# Ranking antibody variants against a Pseudomonas putida YcgL domain protein

The target was the YcgL domain-containing protein PputGB1_4120 from Pseudomonas putida.

Target sequence: MKRICSIYKSPRKNEMYLYVLKADGLERVPEGLLPFFGTPMHAFDLVLSPERKLAREDITKVLENLDNQGYHLQMPPAEDEYIEHLPEELLRRNDPV

Starting antibody Fv, numbered sequentially along each chain: VH: QVQLVQSGAEVKKPGASVKVSCKAFGYDFTDNLIHWVRQAPGQGLEWVGWISPKSGHTNYAQKFQGRVTMTRDTSISTAYMELSRLRSDDTAVYYCARGARSSLGGLGLDYWGQGTMVTVSS VL: DIQMTQSPSSVSASVGDRVTIACRASQSVFMALNWYQQRPGKAPQLLIYAADKLQSGVPSRFSGSGSGTDFTLTINSLQPEDFATYYCQQNFNYPVTFGGGTKLEIK

Computed backbone of the complex, before any changes:
């Protein structure tokens, strides 16, 4: 299940991205989402498959959203999300590292 | 002046189909999505879906998937909604409405047709 | 699906009154919230889009506010033509959904 996807950056927030199927462009993005995202800036095209690893997103969720609704919105990282990605060893130790 | 003009009222029996038309005036028909929204007597508004006149793409609310077909004819600036296997709870006024233009979106449904009453009764 | 809950379902008021109508979304729709007025026997008309933006031709006595999940439509100095049903609508996510409506009646 490979998809040719277009990735757009938001002019309003760093690290906020919009994934769409290249064949559809932005047409399936909800009308009320675009003012929040700002005028989408095309970054690059990418082939997505279930084996693809993404830095901050679950590939399965991205592919499901693309299949079911035709877009996926990636939000910027949150402070608590950064903490959740720390190695478990560091998080469970009783003494400072 | 932007205007959407719909076909006239319909009376149908259960199991039949209905096709409602919506003719656009005063703007480039391919610039905006056309949404369909219905309203049962004495009830609120319910989104049915949209069609892109430019591409012919559609997006249907899951409730109507498999029973609704939206089409358009760009040569006469007209959108259509066909609802099949009608039942009594499909009795409603059906509206077409113009969606947002461009990648900036966000304008809501700015112009509405006058509505088409569809009555389904035995 | 994002559920939109309006309150109150109806309100009685007099010409000149200030009326507020609330709309709550079951999850954040950010600013993707529109308000419509529907007079009896007529199609809805857009009043407010993007939560707080006044549609062209709409009197300035109408205003919208809020973001996220909680939104308000305010009508200052109510006029006879304002007696209608008001609907909120989110267009951030599919399916597009409307609130149940608030009927504004003359006292």
């Amino acid at each position: 299940m490979k998809r040719i996807c277009s990735i757009y950056k938001s002019p309003r927030k760093n690290e906020m991205y919009l994934y769409v199927l290249k064949a559809d462009g932005l047409e399936r993005v909800p009308e009320g989402l675009l003012p929040f995202f700002g005028t989408p800036m095309h970054a690059f095209d990418l082939v997505l498959s279930p084996e693809r690893k993404l830095a901050r997103e679950d590939i399965t969720k991205v592919l499901e959203n693309l299949d079911n609704q035709g877009y996926h919105l990636q939000m910027p990282p949150a402070e608590d999300e950064y903490i959740e990605h720390l190695p478990e060893e560091l998080l469970r130790r009783n003494d400072p590292v | 002046q932007v205007q959407l003009v719909q076909s006239g009222a319909e009376v149908k029996k259960p199991g039949a189909s209905v096709k409602v038309s919506c003719k656009a005036f005063g703007y480039d028909f391919t610039d905006n999505l056309i949404h369909w929204v219905r309203q049962a007597p004495g009830q609120g508004l319910e989104w049915v879906g949209w069609i892109s006149p430019k591409s012919g793409h559609t997006n249907y609310a899951q409730k109507f998937q498999g029973r609704v077909t939206m089409t358009r004819d760009t040569s006469i600036s007209t959108a259509y909604m066909e609802l099949s296997r009608l039942r009594s709870d499909d009795t409603a006024v059906y509206y077409c409405a113009r969606g947002a233009r461009s990648s900036l979106g966000g304008l809501g449904l700015d112009y509405w047709g006058q509505g088409t009453m569809v009555t389904v009764s035995s | 699906d994002i559920q939109m809950t309006q309150s109150p379902s109806s309100v009685s008021a007099s010409v000149g009154d200030r009326v507020t109508i609330a709309c709550r979304a079951s999850q954040s729709v950010f600013m993707a919230l529109n308000w419509y007025q529907q007079r009896p026997g007529k199609a809805p008309q857009l009043l407010i889009y993007a939560a707080d933006k006044l549609q062209s031709g709409v009197p300035s006595r109408f205003s919208g506010s809020g973001s996220g999940t909680d939104f308000t439509l305010t009508i200052n100095s109510l006029q006879p033509e304002d007696f209608a049903t008001y609907y909120c609508q989110q267009n951030f996510n599919y399916p597009v959904t409307f609130g149940g409506g608030t009927k504004l009646e003359i006292k």

All structures and outcomes were computed rather than measured, with each mutation's effect inferred from how a model rated the predicted interface.

## Round 1: VL Asn93 to Gln

Changing VL Asn93 to Gln in CDR-L3 gave a predicted gain, and the variant became the incumbent, the design to beat. Asn had hydrogen-bonded to target Tyr71, whereas the longer Gln only grazed target Pro30 and Tyr71. These contacts did not explain the improvement.

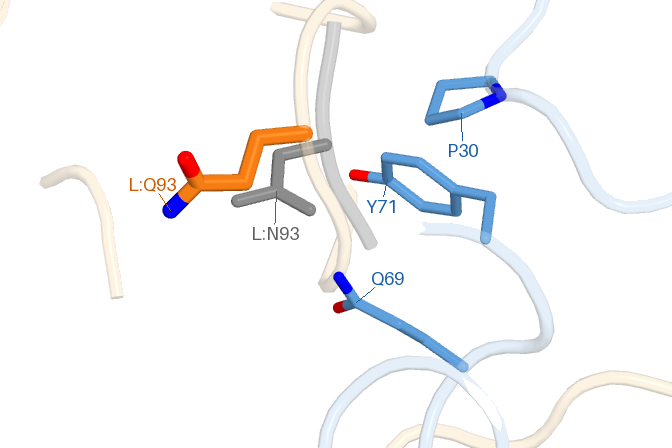
VL Asn93 to Gln, with the old side chain in gray, the new one in orange, and target Pro30, Gln69 and Tyr71 in blue. These views use one predicted model apiece and draw its polar contacts as dashes; the description keeps to bonds found in a majority of the models.

## Round 2: VH Leu107 to Met, VL Ala32 to Asn

VH Leu107 to Met in CDR-H3, paired with VL Ala32 to Asn in CDR-L1, was predicted to be strongly deleterious and was discarded. The Leu had made no consistent target contact, while the Ala had rested against target Gly32. The variant could not be placed reliably on the target. A larger, polar Asn may have crowded that close fit, but neither mutation was tested alone.

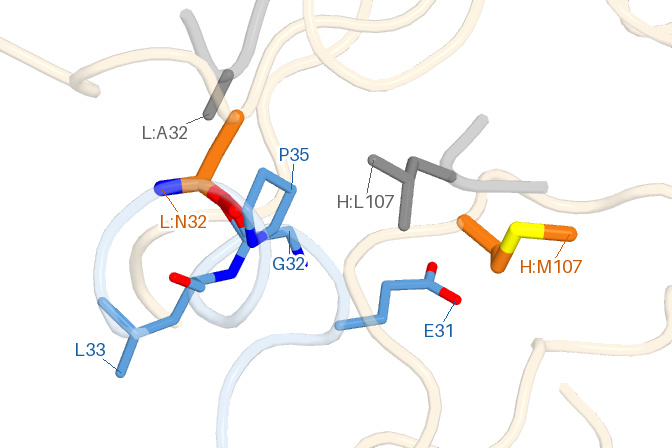
VL Ala32 to Asn and VH Leu107 to Met, with target Glu31, Gly32, Leu33 and Pro35.

## Round 3: VH Ala100 to Arg, VH Leu104 to Trp

Two CDR-H3 mutations, VH Ala100 to Arg and VH Leu104 to Trp, produced a predicted loss, so the incumbent stayed. Arg kept Ala's backbone hydrogen bond to target Glu31 and added bonds to the backbone of target Glu27 and Val29. Trp lay against target Leu34 and Pro40, where Leu had only skimmed the surface. However, among other shifts, VH His57 lost its bond to target Glu27, so the added bulk may have disturbed the existing fit.

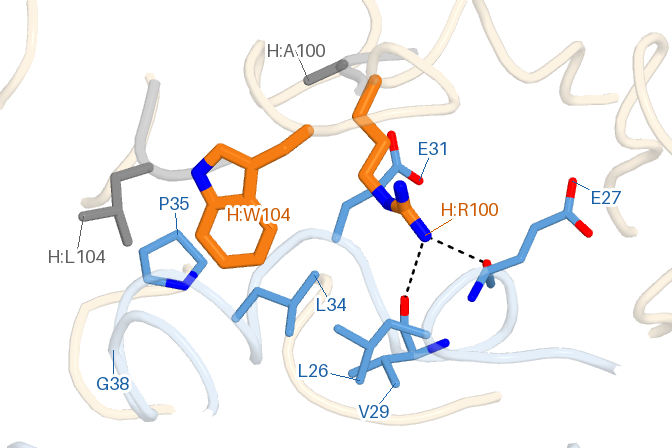
VH Ala100 to Arg and VH Leu104 to Trp, with target Leu26, Glu27, Val29, Glu31, Leu34, Pro35 and Gly38.

## Round 4: VH His35 to Lys, VH Asn59 to Phe

Combining VH His35 to Lys in CDR-H1 with VH Asn59 to Phe in CDR-H2 was predicted to be deleterious, and neither was kept. Lys replaced the His hydrogen bond to target Glu31 with a salt bridge, and Phe leaned on target Gln69, which Asn had only brushed. Meanwhile, VH Leu33 and VH His57 lost their earlier packing, although CDR-H2 gained some on target Glu27. A salt bridge need not repay the cost of stripping water from a charge, but either mutation could have been responsible.

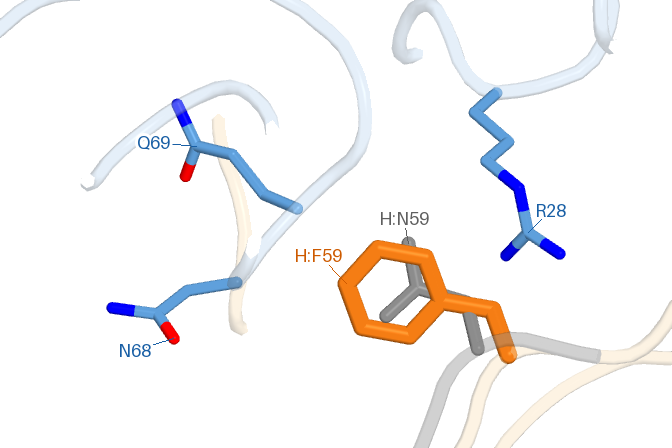
VH Asn59 to Phe, with target Arg28, Asn68 and Gln69.

## Round 5: VH His35 to Asn

On its own, VH His35 to Asn brought a predicted loss and was rejected. The hydrogen bond to target Glu31 disappeared, as did the packing of VH Leu33 against that glutamate. Asn can donate hydrogen bonds too, but was probably too short to reach, and new CDR-H3 contacts apparently did not compensate.

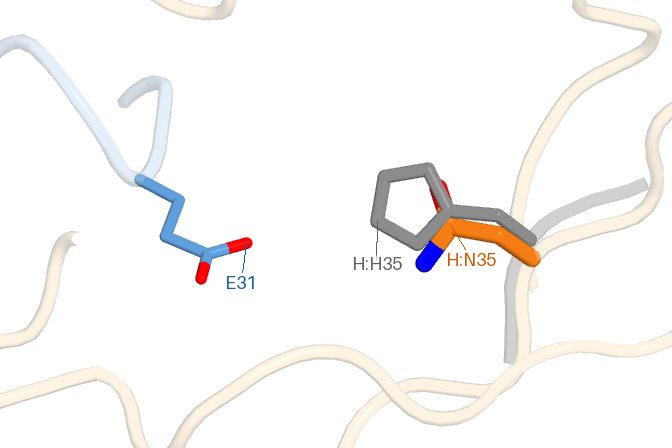
VH His35 to Asn, with target Glu31.

## Round 6: VL Asn91 to Ser

In CDR-L3, VL Asn91 to Ser was predicted to be deleterious, leaving the incumbent in place. Ser preserved the backbone-to-backbone hydrogen bond with target Gly32 and added another from its hydroxyl, so the contacts did not account for the loss. Asn may have helped shape its own loop.

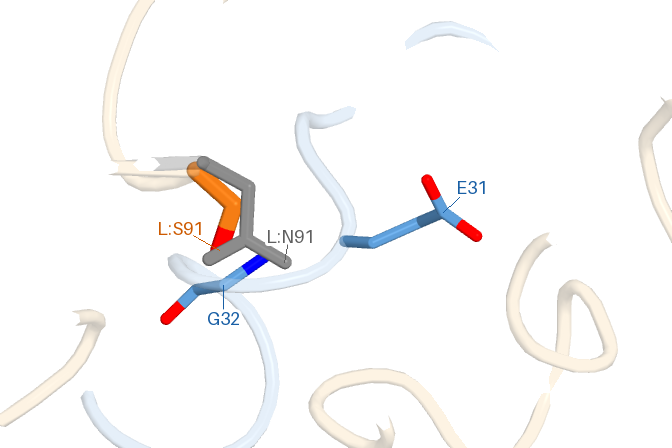
VL Asn91 to Ser, with target Glu31 and Gly32.

## Round 7: VH His57 to Asn, VH Arg101 to Ser

Together, VH His57 to Asn in CDR-H2 and VH Arg101 to Ser in CDR-H3 were predicted to be beneficial, and both entered the incumbent. Like His, Asn bonded to target Glu27 and lay against target Arg28, but it turned the packing against target Asp24 into a hydrogen bond. A compact amide plausibly suited this acidic patch. VH position 101 had no persistent target contact before or after, yet removing its charge could have mattered indirectly, so the credit belonged to the pair.

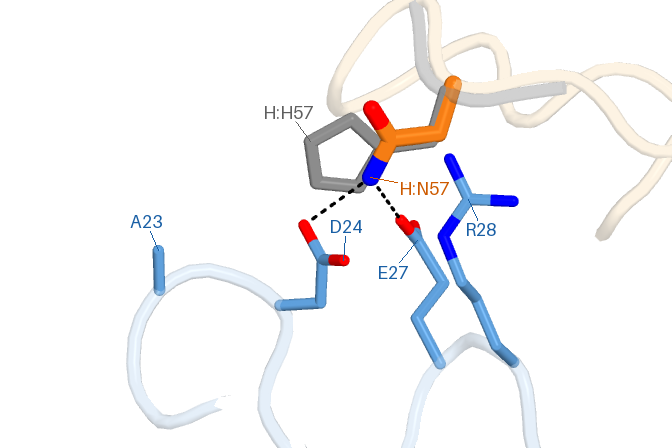
VH His57 to Asn, with target Ala23, Asp24, Glu27 and Arg28.

## Round 8: VH Thr58 to Tyr

VH Thr58 to Tyr in CDR-H2 yielded a slight predicted gain and was carried forward. Both residues bonded to target Arg28 through their own backbone. Next door, VH Asn59 gained hydrogen bonds to target Arg28 and the backbone of target Gln69, while VH Ser52 lost its packing against target Glu27. Tyr may therefore have acted by adjusting the loop.

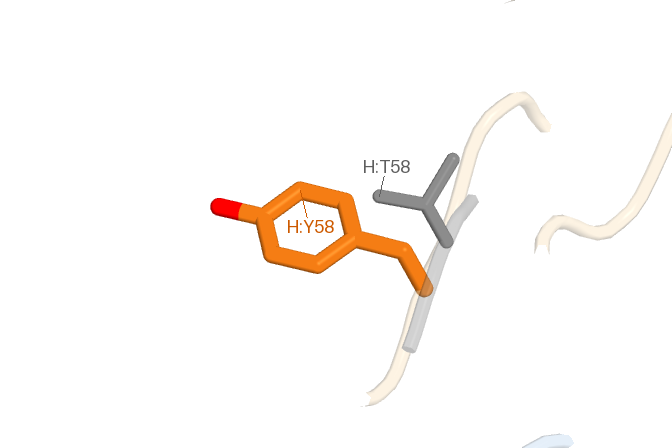
VH Thr58 to Tyr, with no target residue near enough to draw.

## Round 9: VH Leu104 to Val

The mutation of VH Leu104 to Val was predicted to be neutral, and the incumbent retained Leu. Neither side chain held a stable contact with the target, which probably made a smaller hydrophobic group at this CDR-H3 position unimportant.

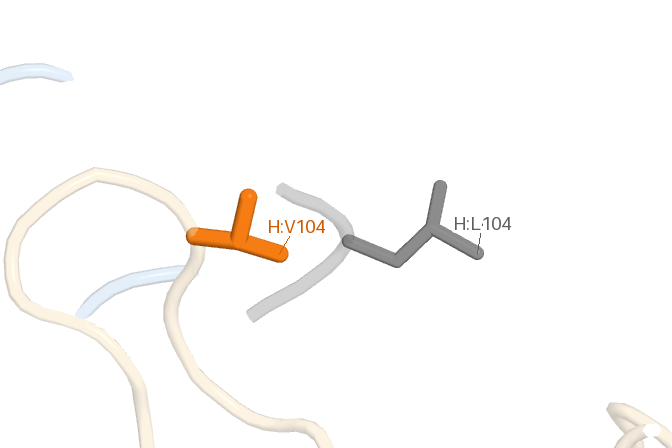
VH Leu104 to Val, with the old binder overlaid on the new pose and no target residue close enough to show.

## Round 10: VL Gln93 to Phe

Switching VL Gln93 to Phe made little predicted difference, so Gln stayed. Phe still grazed target Pro30 but no longer target Tyr71. Elsewhere, VH Asn59 lost its hydrogen bonds, while VH Asn57 gained one to target Arg28 and VH Ser52 regained its packing. The aromatic ring apparently found little surface to cover.

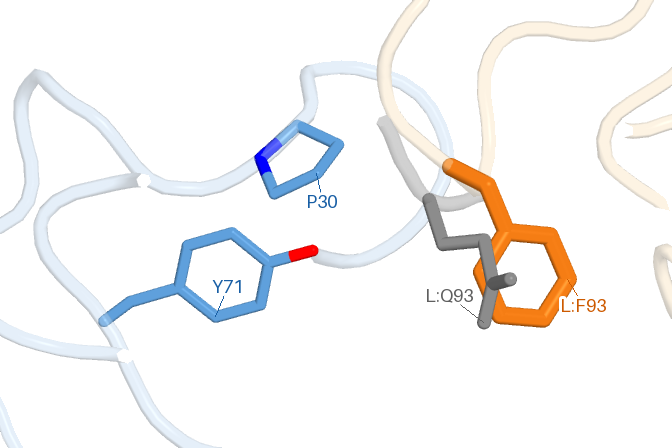
VL Gln93 to Phe, with target Pro30 and Tyr71.

## Round 11: VH Gly105 to Ser, VH Gly106 to Phe

For VH Gly105 to Ser with VH Gly106 to Phe, both in CDR-H3, the result was a slight predicted loss, and the pair was dropped. VH position 105 lost its faint contacts with target Glu31 and Pro35, and VH position 106 its backbone hydrogen bond with target Glu31. Glycine permits backbone shapes that other residues resist, which may have enabled that bond. New packing by VH Ser103 and VH Leu107 perhaps softened the loss.

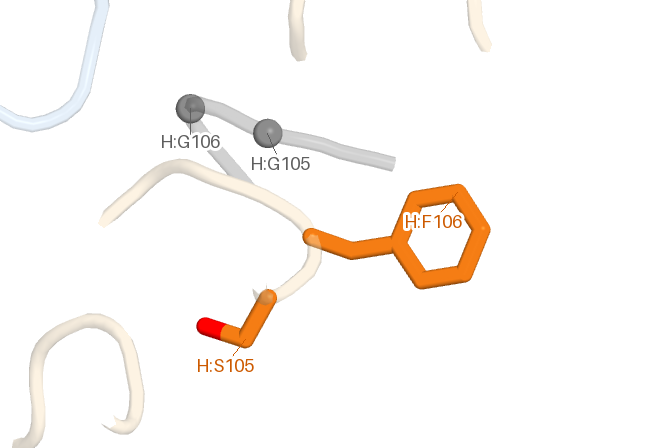
VH Gly105 to Ser and VH Gly106 to Phe, with the old binder overlaid on the new pose and no target residue near enough to draw.

## Round 12: VH Leu33 to Lys

In CDR-H1, VH Leu33 to Lys was predicted to be neutral and was not adopted. Leu had rested on target Glu31, whereas Lys lay along target Glu27 and bonded to its backbone. VH Leu104 also settled against target Thr39 and Pro40. The old and new contacts seemed of similar worth.

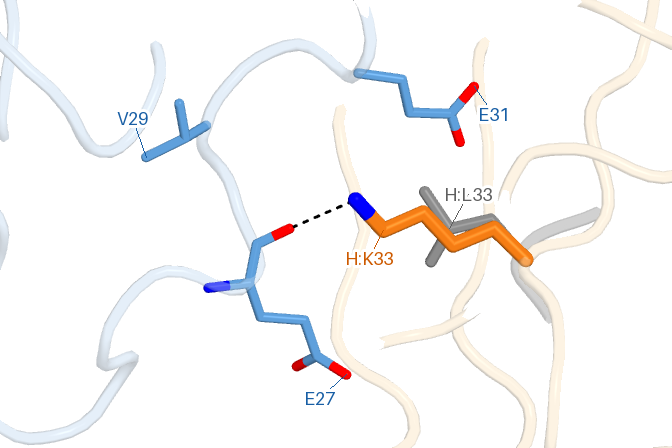
VH Leu33 to Lys, with target Glu27, Val29 and Glu31.

## Round 13: VH Gly105 to Ser

Tested alone, VH Gly105 to Ser left the prediction essentially unchanged, and the incumbent stood. Gly had brushed target Glu31 and Pro35, while Ser brushed only the proline. This tolerance suggested that the slight loss in round 11 came from VH Gly106 to Phe, by itself or in combination.

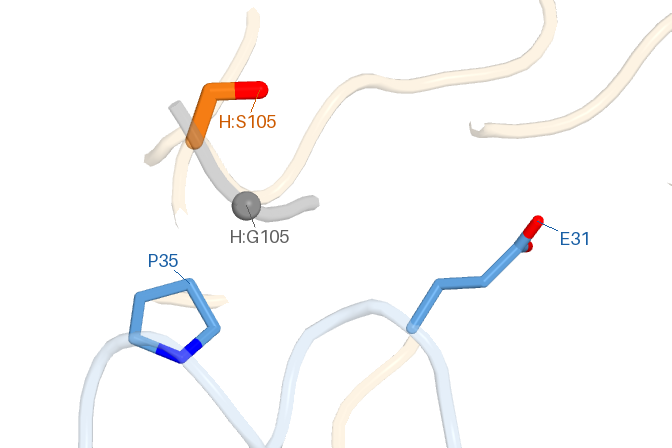
VH Gly105 to Ser, with target Glu31 and Pro35.

## Round 14: VL Phe92 to Tyr, VL Gln93 to Ile

The CDR-L3 mutations VL Phe92 to Tyr and VL Gln93 to Ile led to a large predicted loss and were set aside. Phe had covered target Leu33 and Phe36, but Tyr kept only the leucine contact. Ile, like Gln, skimmed target Pro30 and Tyr71, and VH Asn59 lost its hydrogen bonds. The Tyr hydroxyl may have suited the hydrophobic patch poorly, although the branched Ile could also have distorted the loop.

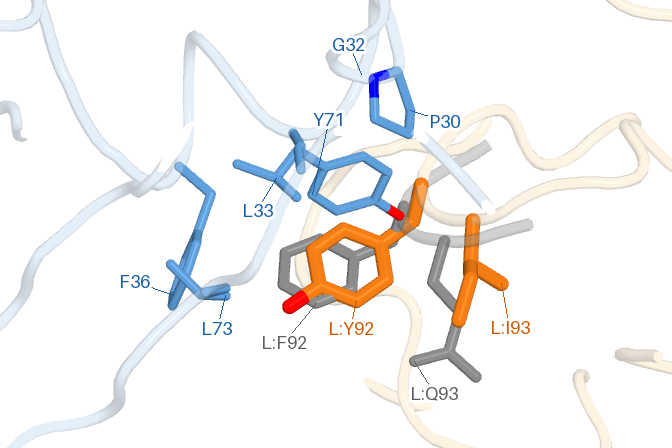
VL Phe92 to Tyr and VL Gln93 to Ile, with target Pro30, Gly32, Leu33, Phe36, Tyr71 and Leu73.

## Round 15: VL Phe30 to Asn, VL Tyr94 to Leu

VL Phe30 to Asn in CDR-L1 and VL Tyr94 to Leu in CDR-L3 were jointly predicted to be strongly deleterious, so the incumbent remained. Phe had lain against target Phe36. Tyr had covered target Pro30 and Tyr71 while bonding to the backbone of target Arg28. No dependable model of the new complex emerged. Removing both rings probably cost important packing, but their separate contributions were unresolved.

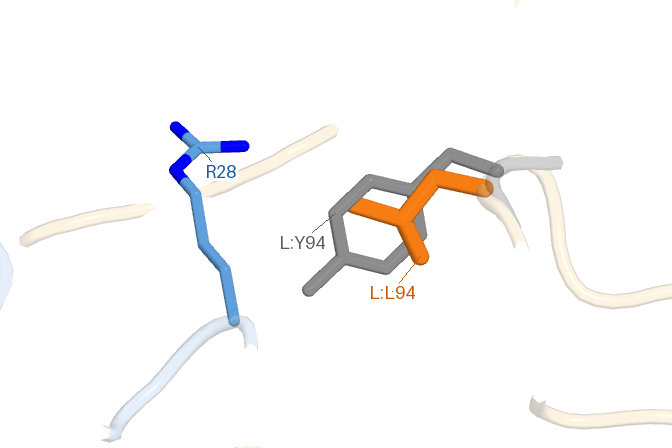
VL Tyr94 to Leu, with target Arg28 and the old binder overlaid on the new pose.

## The final design and what the predictions favored

The best design was the incumbent from round 8: VH: QVQLVQSGAEVKKPGASVKVSCKAFGYDFTDNLIHWVRQAPGQGLEWVGWISPKSGNYNYAQKFQGRVTMTRDTSISTAYMELSRLRSDDTAVYYCARGASSSLGGLGLDYWGQGTMVTVSS VL: DIQMTQSPSSVSASVGDRVTIACRASQSVFMALNWYQQRPGKAPQLLIYAADKLQSGVPSRFSGSGSGTDFTLTINSLQPEDFATYYCQQNFQYPVTFGGGTKLEIK

It carried VH His57 to Asn, VH Thr58 to Tyr, VH Arg101 to Ser and VL Asn93 to Gln. Together they gave a large predicted gain over the start, with a confidently modelled interface.

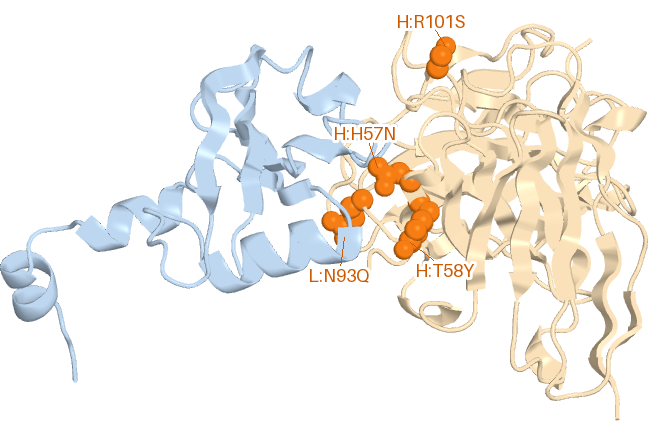
The final complex, with the target in pale blue, the binder in pale orange and side chains that differ from the start as orange spheres.

The predictions favored polar VH side chains facing the target's charged residues: Ser52, Ser55, Asn57 and Asn59 around target Asp24, Glu27 and Arg28, supported by packing from VH Trp50. At target Glu31, they favored the reach of VH His35 and, more tentatively, the flexible backbone of VH Gly106.

For the hydrophobic surface of target Pro30, Leu33, Phe36 and Tyr71, they favored keeping the aromatic VL Phe30, Phe92 and Tyr94, with small VL Ala32 and the amide of VL Asn91 retained near target Gly32.

The changes to avoid were shorter side chains at VH 35 and VL 91 and, on evidence from pairs only, extra bulk in CDR-H3 or at VL 32 and replacement of the VL aromatics. Extra hydrogen bonds or a salt bridge did not guarantee a predicted gain.